# Substitutions in a nanobody against a Coriobacteriia oxidoreductase

The target is an oxidoreductase from Coriobacteriia: MGYLGILVDVDYCTGCEACVLACQQEHGYTEREFGLKITKLGPLHIDEAKKDYQYDFIPQFTKWCDLCEERVGKGKQPTCVQHCQAQCLDWGRVEDLAKKVDREKQMIVAVKQA

The starting nanobody, numbered sequentially along its chain, is: QVQLQESGGGLVQAGGSLRLSCAASGRTDSIIPMGWFRQAPGTEREFVAAIIWFTLNTYYADSVKGRFTISIDKAKNTVYLQMNSLKPEDTAVYYCAALAVTETGPPEWYWGQGTQVTVSS

Computed backbone of the complex, before any changes:
């Protein structure tokens, strides 16, 4: 027994929020409801002498997310995955997504039991 | 990595019934939804019905709601489409489809070879 989820590549996220808007339109959410939300981390001054900073936009998923069950059942992929302009989102079984992790700041969120 | 075999198509008069079957083999533990699409000559392939492997929730195209029922026998890795009150507009090649996880990319759709359903007036 395992989970279905989403792999997020934080390094590639630009914070454009196309995924947030696509999710709201797909589910008929109000402007106050989000299947996911973009949070900002930083700027963090890791090493000022080396001008090493961290400034990330991080997609975070809420309890409203159902991994687009109806959309997927009708032959499409989750709308946030389809509409991510940076292509920083992937989806599938958590076990399989873990095999794809190949660098720092990749994140996996378990969304629903499979 | 998933192989699908349809059966049960044929010729039927309008108002009649048919039951399609789709047996899945191979890496069946990777299936997310499974269902049916159809294509009439000169048209694009269209969604008919799906069942979600893990929740058993079902979804239907508006054109078939109330007439078609999708069901599953997980022990046999087989999905069924019961088609009632058939209309000439239902005439098409019906394809079984499964969305399954891949090792290297996003989940992909796998397709059967299709079974012909013909509904005569």
């Amino acid at each position: 027994m395992g989970y279905l989820g989403i792999l997020v590549d934080v390094d590639y996220c630009t914070g454009c929020e196309a995924c947030v808007l696509a999710c709201q339109q797909e589910h008929g959410y109000t402007e106050r409801e989000f299947g996911l939300k973009i949070t900002k981390l930083g700027p963090l001054h890791i090493d000022e002498a080396k001008k090493d900073y961290q400034y990330d936009f991080i997609p975070q998923f809420t309890k409203w997310c159902d991994l687009c069950e109806e959309r997927v059942g009708k032959g499409k992929q989750p709308t946030c995955v389809q509409h991510c302009q940076a292509q920083c989102l992937d989806w599938g079984r958590v076990e399989d997504l873990a095999k794809k992790v190949d660098r720092e700041k990749q994140m996996i969120v378990a969304v629903k039991q499979a | 990595q998933v192989q699908l075999q349809e059966s049960g198509g044929g010729l039927v008069q309008a108002g009649g019934s048919l039951r399609l079957s789709c047996a899945a083999s191979g890496r069946t533990d990777s299936i997310i939804p499974m269902g049916w699409f159809r294509q009439a000559p000169g048209t694009e392939r269209e969604f008919v019905a799906a069942i979600i492997w893990f929740t058993l929730n079902t979804y239907y195209a508006d054109s078939v709601k109330g007439r078609f029922t999708i069901s599953i026998d997980k022990a046999k890795n087989t999905v069924y489409l019961q088609m009632n009150s058939l209309k000439p507009e239902d005439t098409a090649v019906y394809y079984c489809a499964a969305l399954a996880v891949t090792e290297t990319g996003p989940p992909e759709w796998y397709w059967g070879q299709g079974t012909q359903v013909t509904v005569s007036s």

All structures and binding effects described here are computed predictions, not measurements.

## Round 1: T104Q

Thr104, in the binder's CDR3 loop, only grazes the target's Lys100. What does a longer glutamine do here?

Prediction: The modelled interaction stays about the same, and the starting design remains the parent sequence. Gln104 also just brushes Lys100, so its extra reach seems to add nothing.

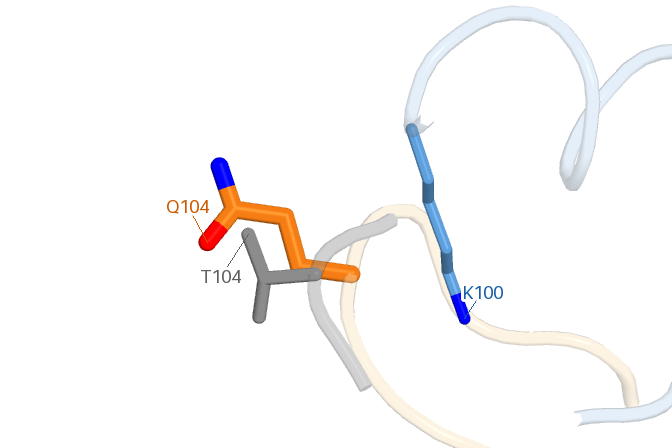
T104Q beside target Lys100, with the old side chain gray, the new one orange and the target blue. Here and below, any dashes link polar atoms that lie close in one sampled model; the text goes by what most predictions agree on, which may be fewer bonds.

## Round 2: R27P and I52T

The binder's Arg27 (CDR1) lies near the like-charged target Arg93, while Ile52 (CDR2) rests against target Glu69. How do proline and threonine compare?

Prediction: The pair is predicted to diminish binding and is dropped. No reliable pose emerges. Lost packing at 52 or a proline-constrained loop may outweigh any relief from charge repulsion.

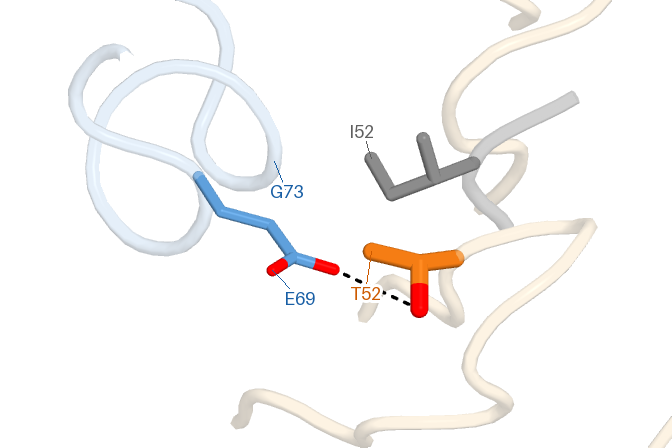
I52T with target Glu69 and Gly73.

## Round 3: P33G

Pro33 in CDR1 sits against the target's Val72 and Gly73. What happens when it becomes glycine?

Prediction: The modelled interaction gets weaker, so proline stays. The binder's placement becomes uncertain, perhaps because glycine both removes the ring's contact surface and loosens the loop.

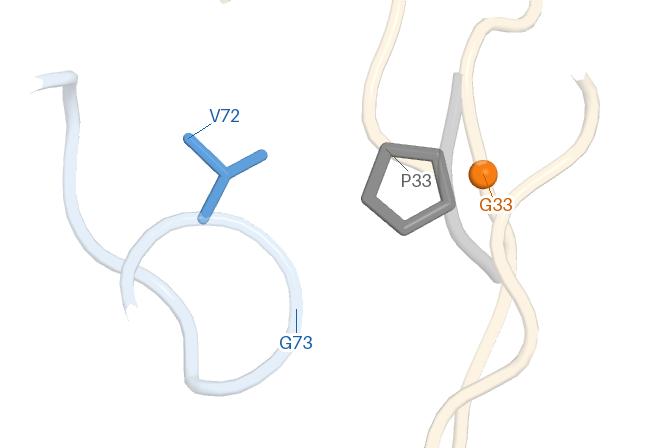
P33G with target Val72 and Gly73.

## Round 4: T55K and V101I

Thr55 in CDR2 hydrogen-bonds to target Glu69, and Val101 in CDR3 contacts target Arg93 and Asp96. What follows from lysine and isoleucine?

Prediction: Binding is expected to diminish, and neither substitution is kept. There is no dependable pose to explain why. Lysine complements glutamate's charge but may be too long to replace threonine's bond, or isoleucine may crowd its site.

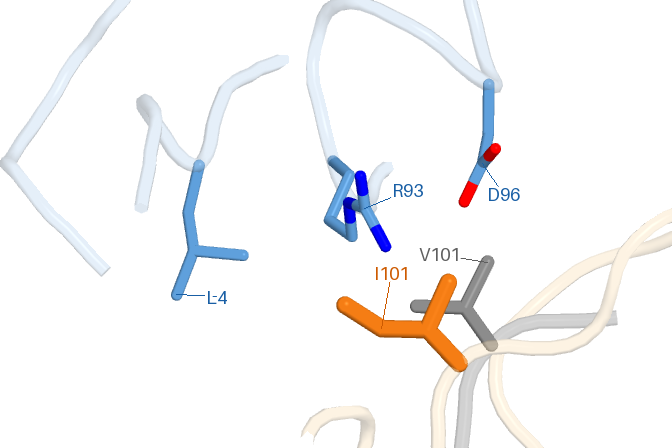
V101I with target Leu4, Arg93 and Asp96.

## Round 5: T104N

The binder's Thr104 makes only glancing contact with target Lys100. Does asparagine alter the picture?

Prediction: Computed binding is essentially unchanged, and the parent sequence stands. Asn104 is just as marginal a contact, suggesting that this position contributes little.

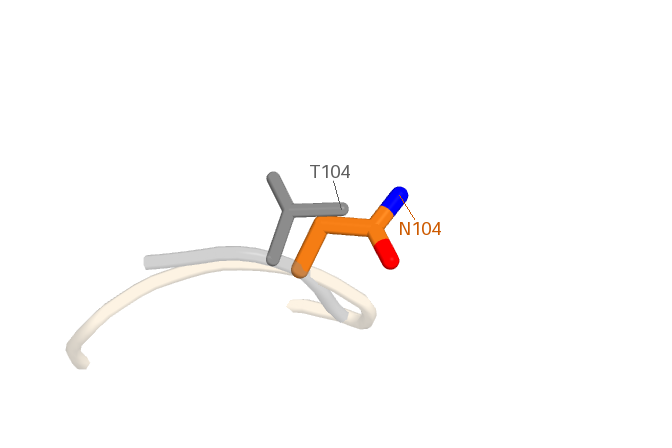
T104N, with no target residue near enough to be drawn.

## Round 6: I52Y and G105S

Ile52 in CDR2 leans on target Glu69, and Gly105 in CDR3 hardly reaches target Lys100. What do tyrosine and serine do together?

Prediction: The modelled interaction gets much stronger, and this becomes the parent sequence. Tyr52 lies against the target's helical Glu69 and Gly73 and hydrogen-bonds to their backbone, while Ser105 hydrogen-bonds to Lys100. The new hydroxyls plausibly anchor both loops, though this round cannot divide the credit.

Elsewhere, binder Phe54, Pro106 and Trp109 gain contact with target Gln113, Trp91 and Gly73, respectively. Binder Ile32 loses touch with target Trp91, as does Pro33 with target Val72 and Gly73.

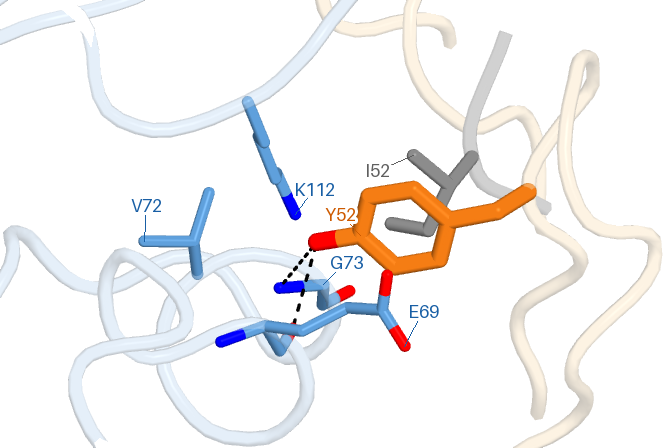
I52Y with target Glu69, Val72, Gly73 and Lys112.

## Round 7: S105W

The binder's Ser105 now hydrogen-bonds to target Lys100. How does tryptophan fare in its place?

Prediction: The substitution is predicted to diminish binding, so serine stays. Trp105 rests against Lys100 without the hydrogen bond, and binder Pro106 loses contact with target Trp91. Bulk appears to be a poor trade for a small polar group here.

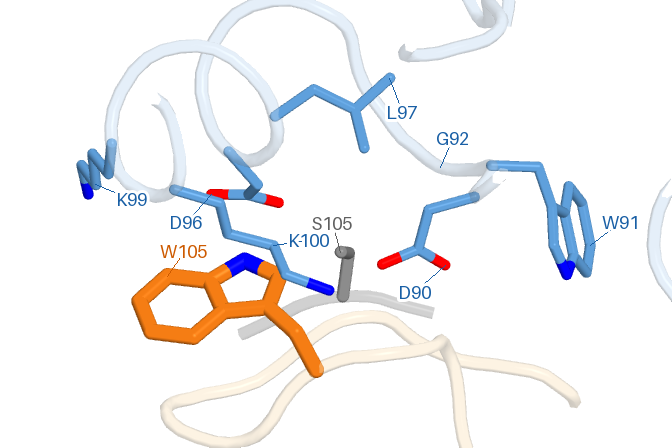
S105W among target residues including Asp90, Trp91, Asp96 and Lys100.

## Round 8: Y52Q

The binder's Tyr52 covers target Glu69 and Gly73 and bonds to their backbone. What is the effect of glutamine?

Prediction: The modelled interaction gets much weaker, and tyrosine is retained. No trustworthy pose remains. Glutamine can form hydrogen bonds, but probably lacks the reach and flat surface of the ring.

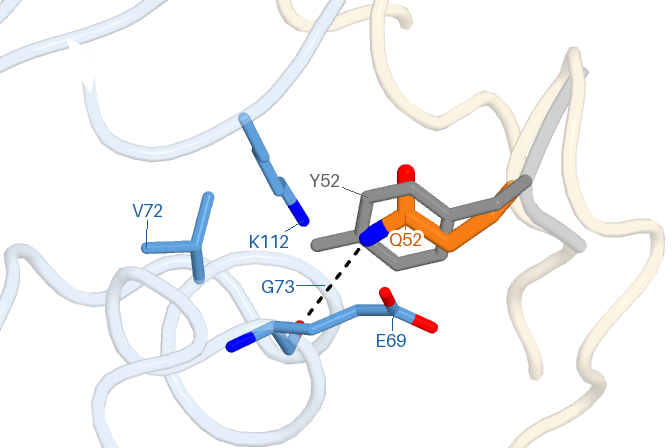
Y52Q with target Glu69, Val72, Gly73 and Lys112.

## Round 9: S30Y and S105L

Ser30 in CDR1 skims target Met1, while Ser105 in CDR3 hydrogen-bonds to target Lys100. What comes of tyrosine and leucine?

Prediction: Computed binding diminishes, leaving the parent sequence in place. Tyr30 meets target Arg93, and Leu105 nestles against target Asp96, Leu97 and Lys100. However, the serine's hydrogen bond and binder Pro106's contact with target Trp91 disappear. The resemblance to S105W points to position 105, although S30Y may contribute.

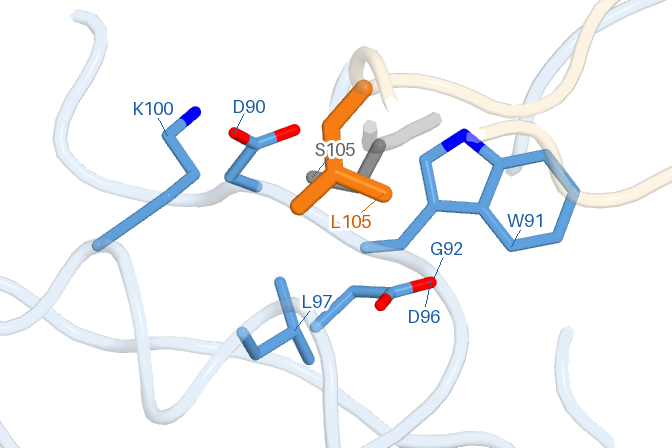
S105L among target residues including Trp91, Asp96, Leu97 and Lys100.

## Round 10: I32L

Ile32 in CDR1 touches Leu4 on a target strand. Does its isomer leucine make a difference?

Prediction: I32L is predicted to boost binding and joins the parent sequence. Leu32 still touches Leu4, but binder Pro33 regains target Gly73, while binder Phe54 leaves target Gln113. Binder Ser105 now bonds to the backbone of target Trp91 and, through its own backbone, to Lys100. The altered branching may let the whole binder settle more favorably.

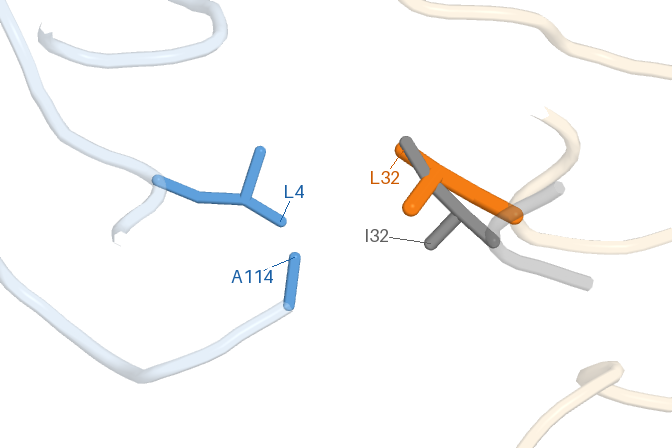
I32L with target Leu4 and Ala114.

## Round 11: P107M

Pro107 in CDR3 lies on the target's strand residues Trp91 and Gly92. What does methionine do there?

Prediction: The modelled interaction gets weaker, and proline is kept. Met107 touches the same residues, but binder Ser105 loses hydrogen bonds to target Asp90, Trp91 and Lys100. Proline's rigidity probably helps hold that serine in position.

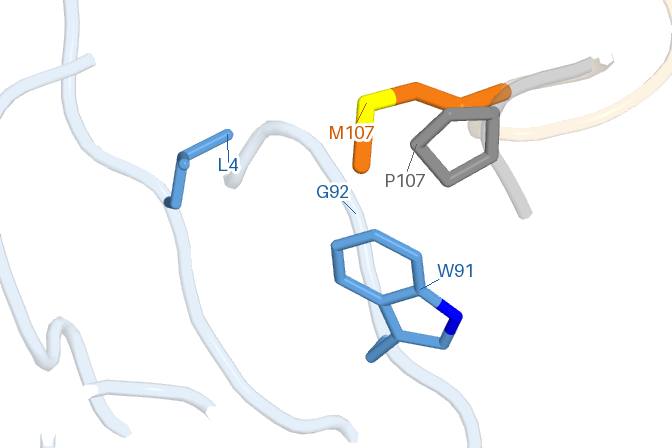
P107M with target Leu4, Trp91 and Gly92.

## Round 12: Y52H and P107L

Binder Tyr52 bonds to the target backbone at Glu69 and Gly73, and binder Pro107 contacts target Trp91 and Gly92. How do histidine and leucine perform?

Prediction: Together they are predicted to diminish binding sharply, and both are discarded. The binder cannot be placed with confidence. Histidine may fall short of the backbone and leucine may relax CDR3, but their effects are not separated.

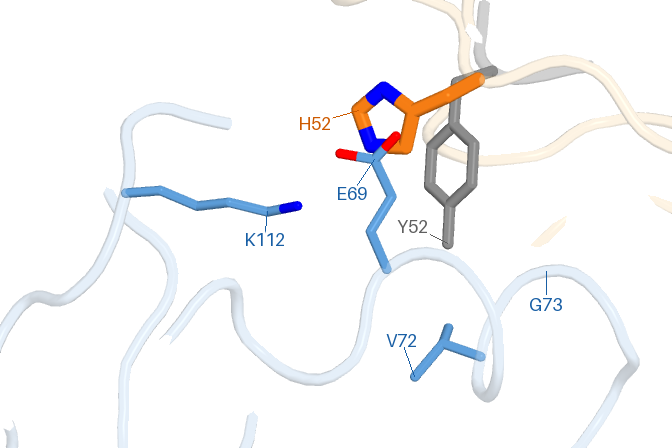
Y52H with target Glu69, Val72, Gly73 and Lys112.

## Round 13: Y59D

Tyr59 in CDR2 hydrogen-bonds to target Glu69 and lies against both it and Glu70. What happens with aspartate?

Prediction: A far weaker modelled interaction results, so Tyr59 stays. No convincing pose is found. Aspartate removes the ring and would bring negative charge toward the glutamates, a likely source of repulsion.

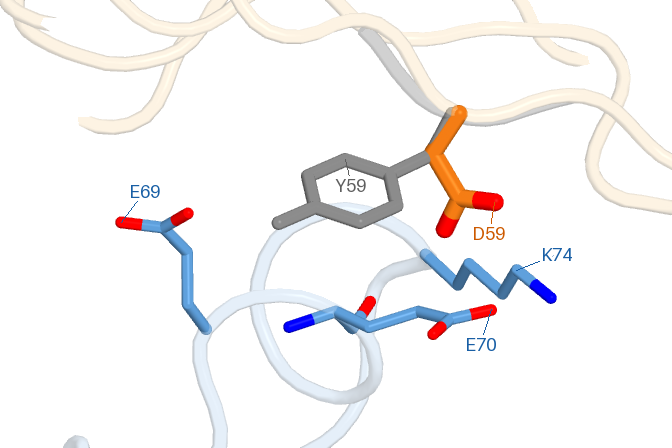
Y59D laid onto the parent sequence's pose, with target Glu69, Glu70 and Lys74.

## Round 14: Y52Q

Binder Tyr52 still contacts target Glu69 and Gly73 and bonds to their backbone. How does glutamine fare now that the parent sequence carries Leu32?

Prediction: Again, predicted binding diminishes greatly and the substitution is rejected. The pose is unresolved, suggesting that the binder depends on this tyrosine with either residue at 32.

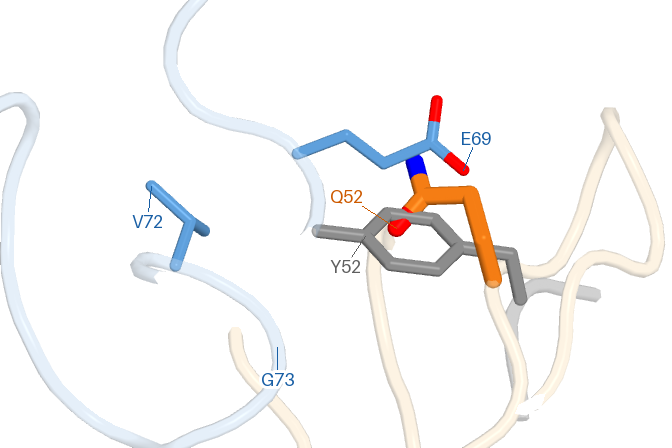
Y52Q with target Glu69, Val72 and Gly73.

## Round 15: A50H and P106N

Ala50 in CDR2 lightly touches target Gly73, and Pro106 in CDR3 rests on target Trp91. What do histidine and asparagine bring?

Prediction: The modelled interaction gets much weaker, and neither is carried forward. Without a reliable pose the cause is uncertain. Histidine may crowd the target helix, or asparagine may sacrifice proline's stiffness and fit against tryptophan.

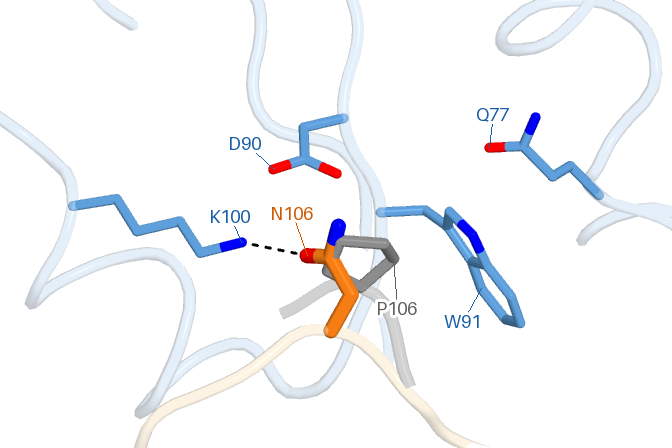
P106N with target Gln77, Asp90, Trp91 and Lys100.

## Round 16: D29E and S105G

Asp29 in CDR1 grazes target Met1, while Ser105 in CDR3 hydrogen-bonds with target Asp90, Trp91 and Lys100. What results from glutamate and glycine?

Prediction: The pair is expected to diminish binding greatly, and the parent sequence holds. Glu29 makes no lasting target contact, Gly105 scarcely reaches Lys100, and binder Pro106 parts from Trp91. Losing the serine's bonds seems the likelier cause, though neither substitution is tested alone.

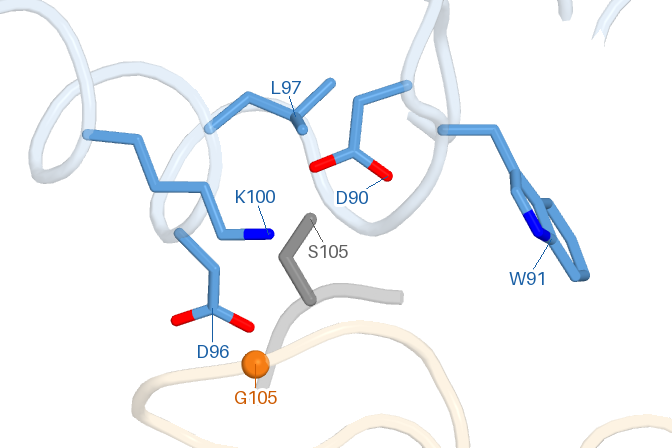
S105G with target Asp90, Trp91, Asp96, Leu97 and Lys100.

## The design with I32L, I52Y and G105S

The best design overall has a confidently modelled interface and is predicted to bind far more strongly than the start: QVQLQESGGGLVQAGGSLRLSCAASGRTDSILPMGWFRQAPGTEREFVAAIYWFTLNTYYADSVKGRFTISIDKAKNTVYLQMNSLKPEDTAVYYCAALAVTETSPPEWYWGQGTQVTVSS

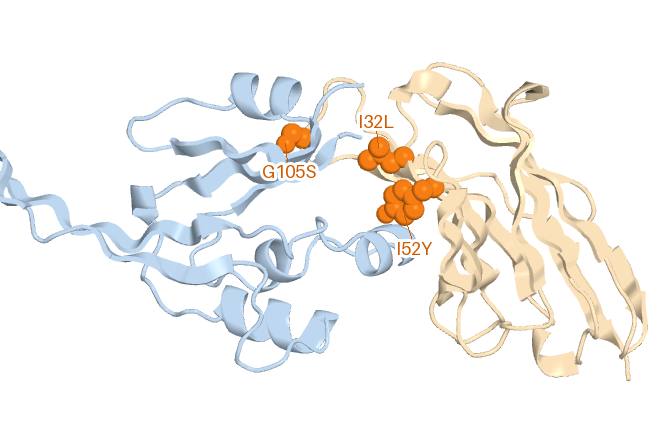
The final complex, with the target pale blue, the binder pale orange and the substituted side chains as orange spheres.

## What this target wants from a binder

Along the target's Glu69–Lys74 helix, the predictions favor aromatic rings bearing hydroxyls. Binder Tyr52 bonds to the helix backbone, while Tyr59 joins Asn57 in bonding to Glu69. The binder's Pro33, Phe37, Phe47 and Trp109 add packing around target Gly73 to Gly75.

Around target Asp90, Trp91 and Lys100, they favor a small, polar serine at binder position 105, followed by rigid prolines at 106 and 107. Against target Leu4, leucine is preferred to isoleucine at binder position 32, while position 104 accepts either amide without benefit.

They argue against shorter side chains at 52, negative charge at 59, glycine at 33, bulk at 105 and flexible replacements for Pro107. In these models, preserving the hydrogen bonds of CDR2 and CDR3 appears to matter more than adding contact surface.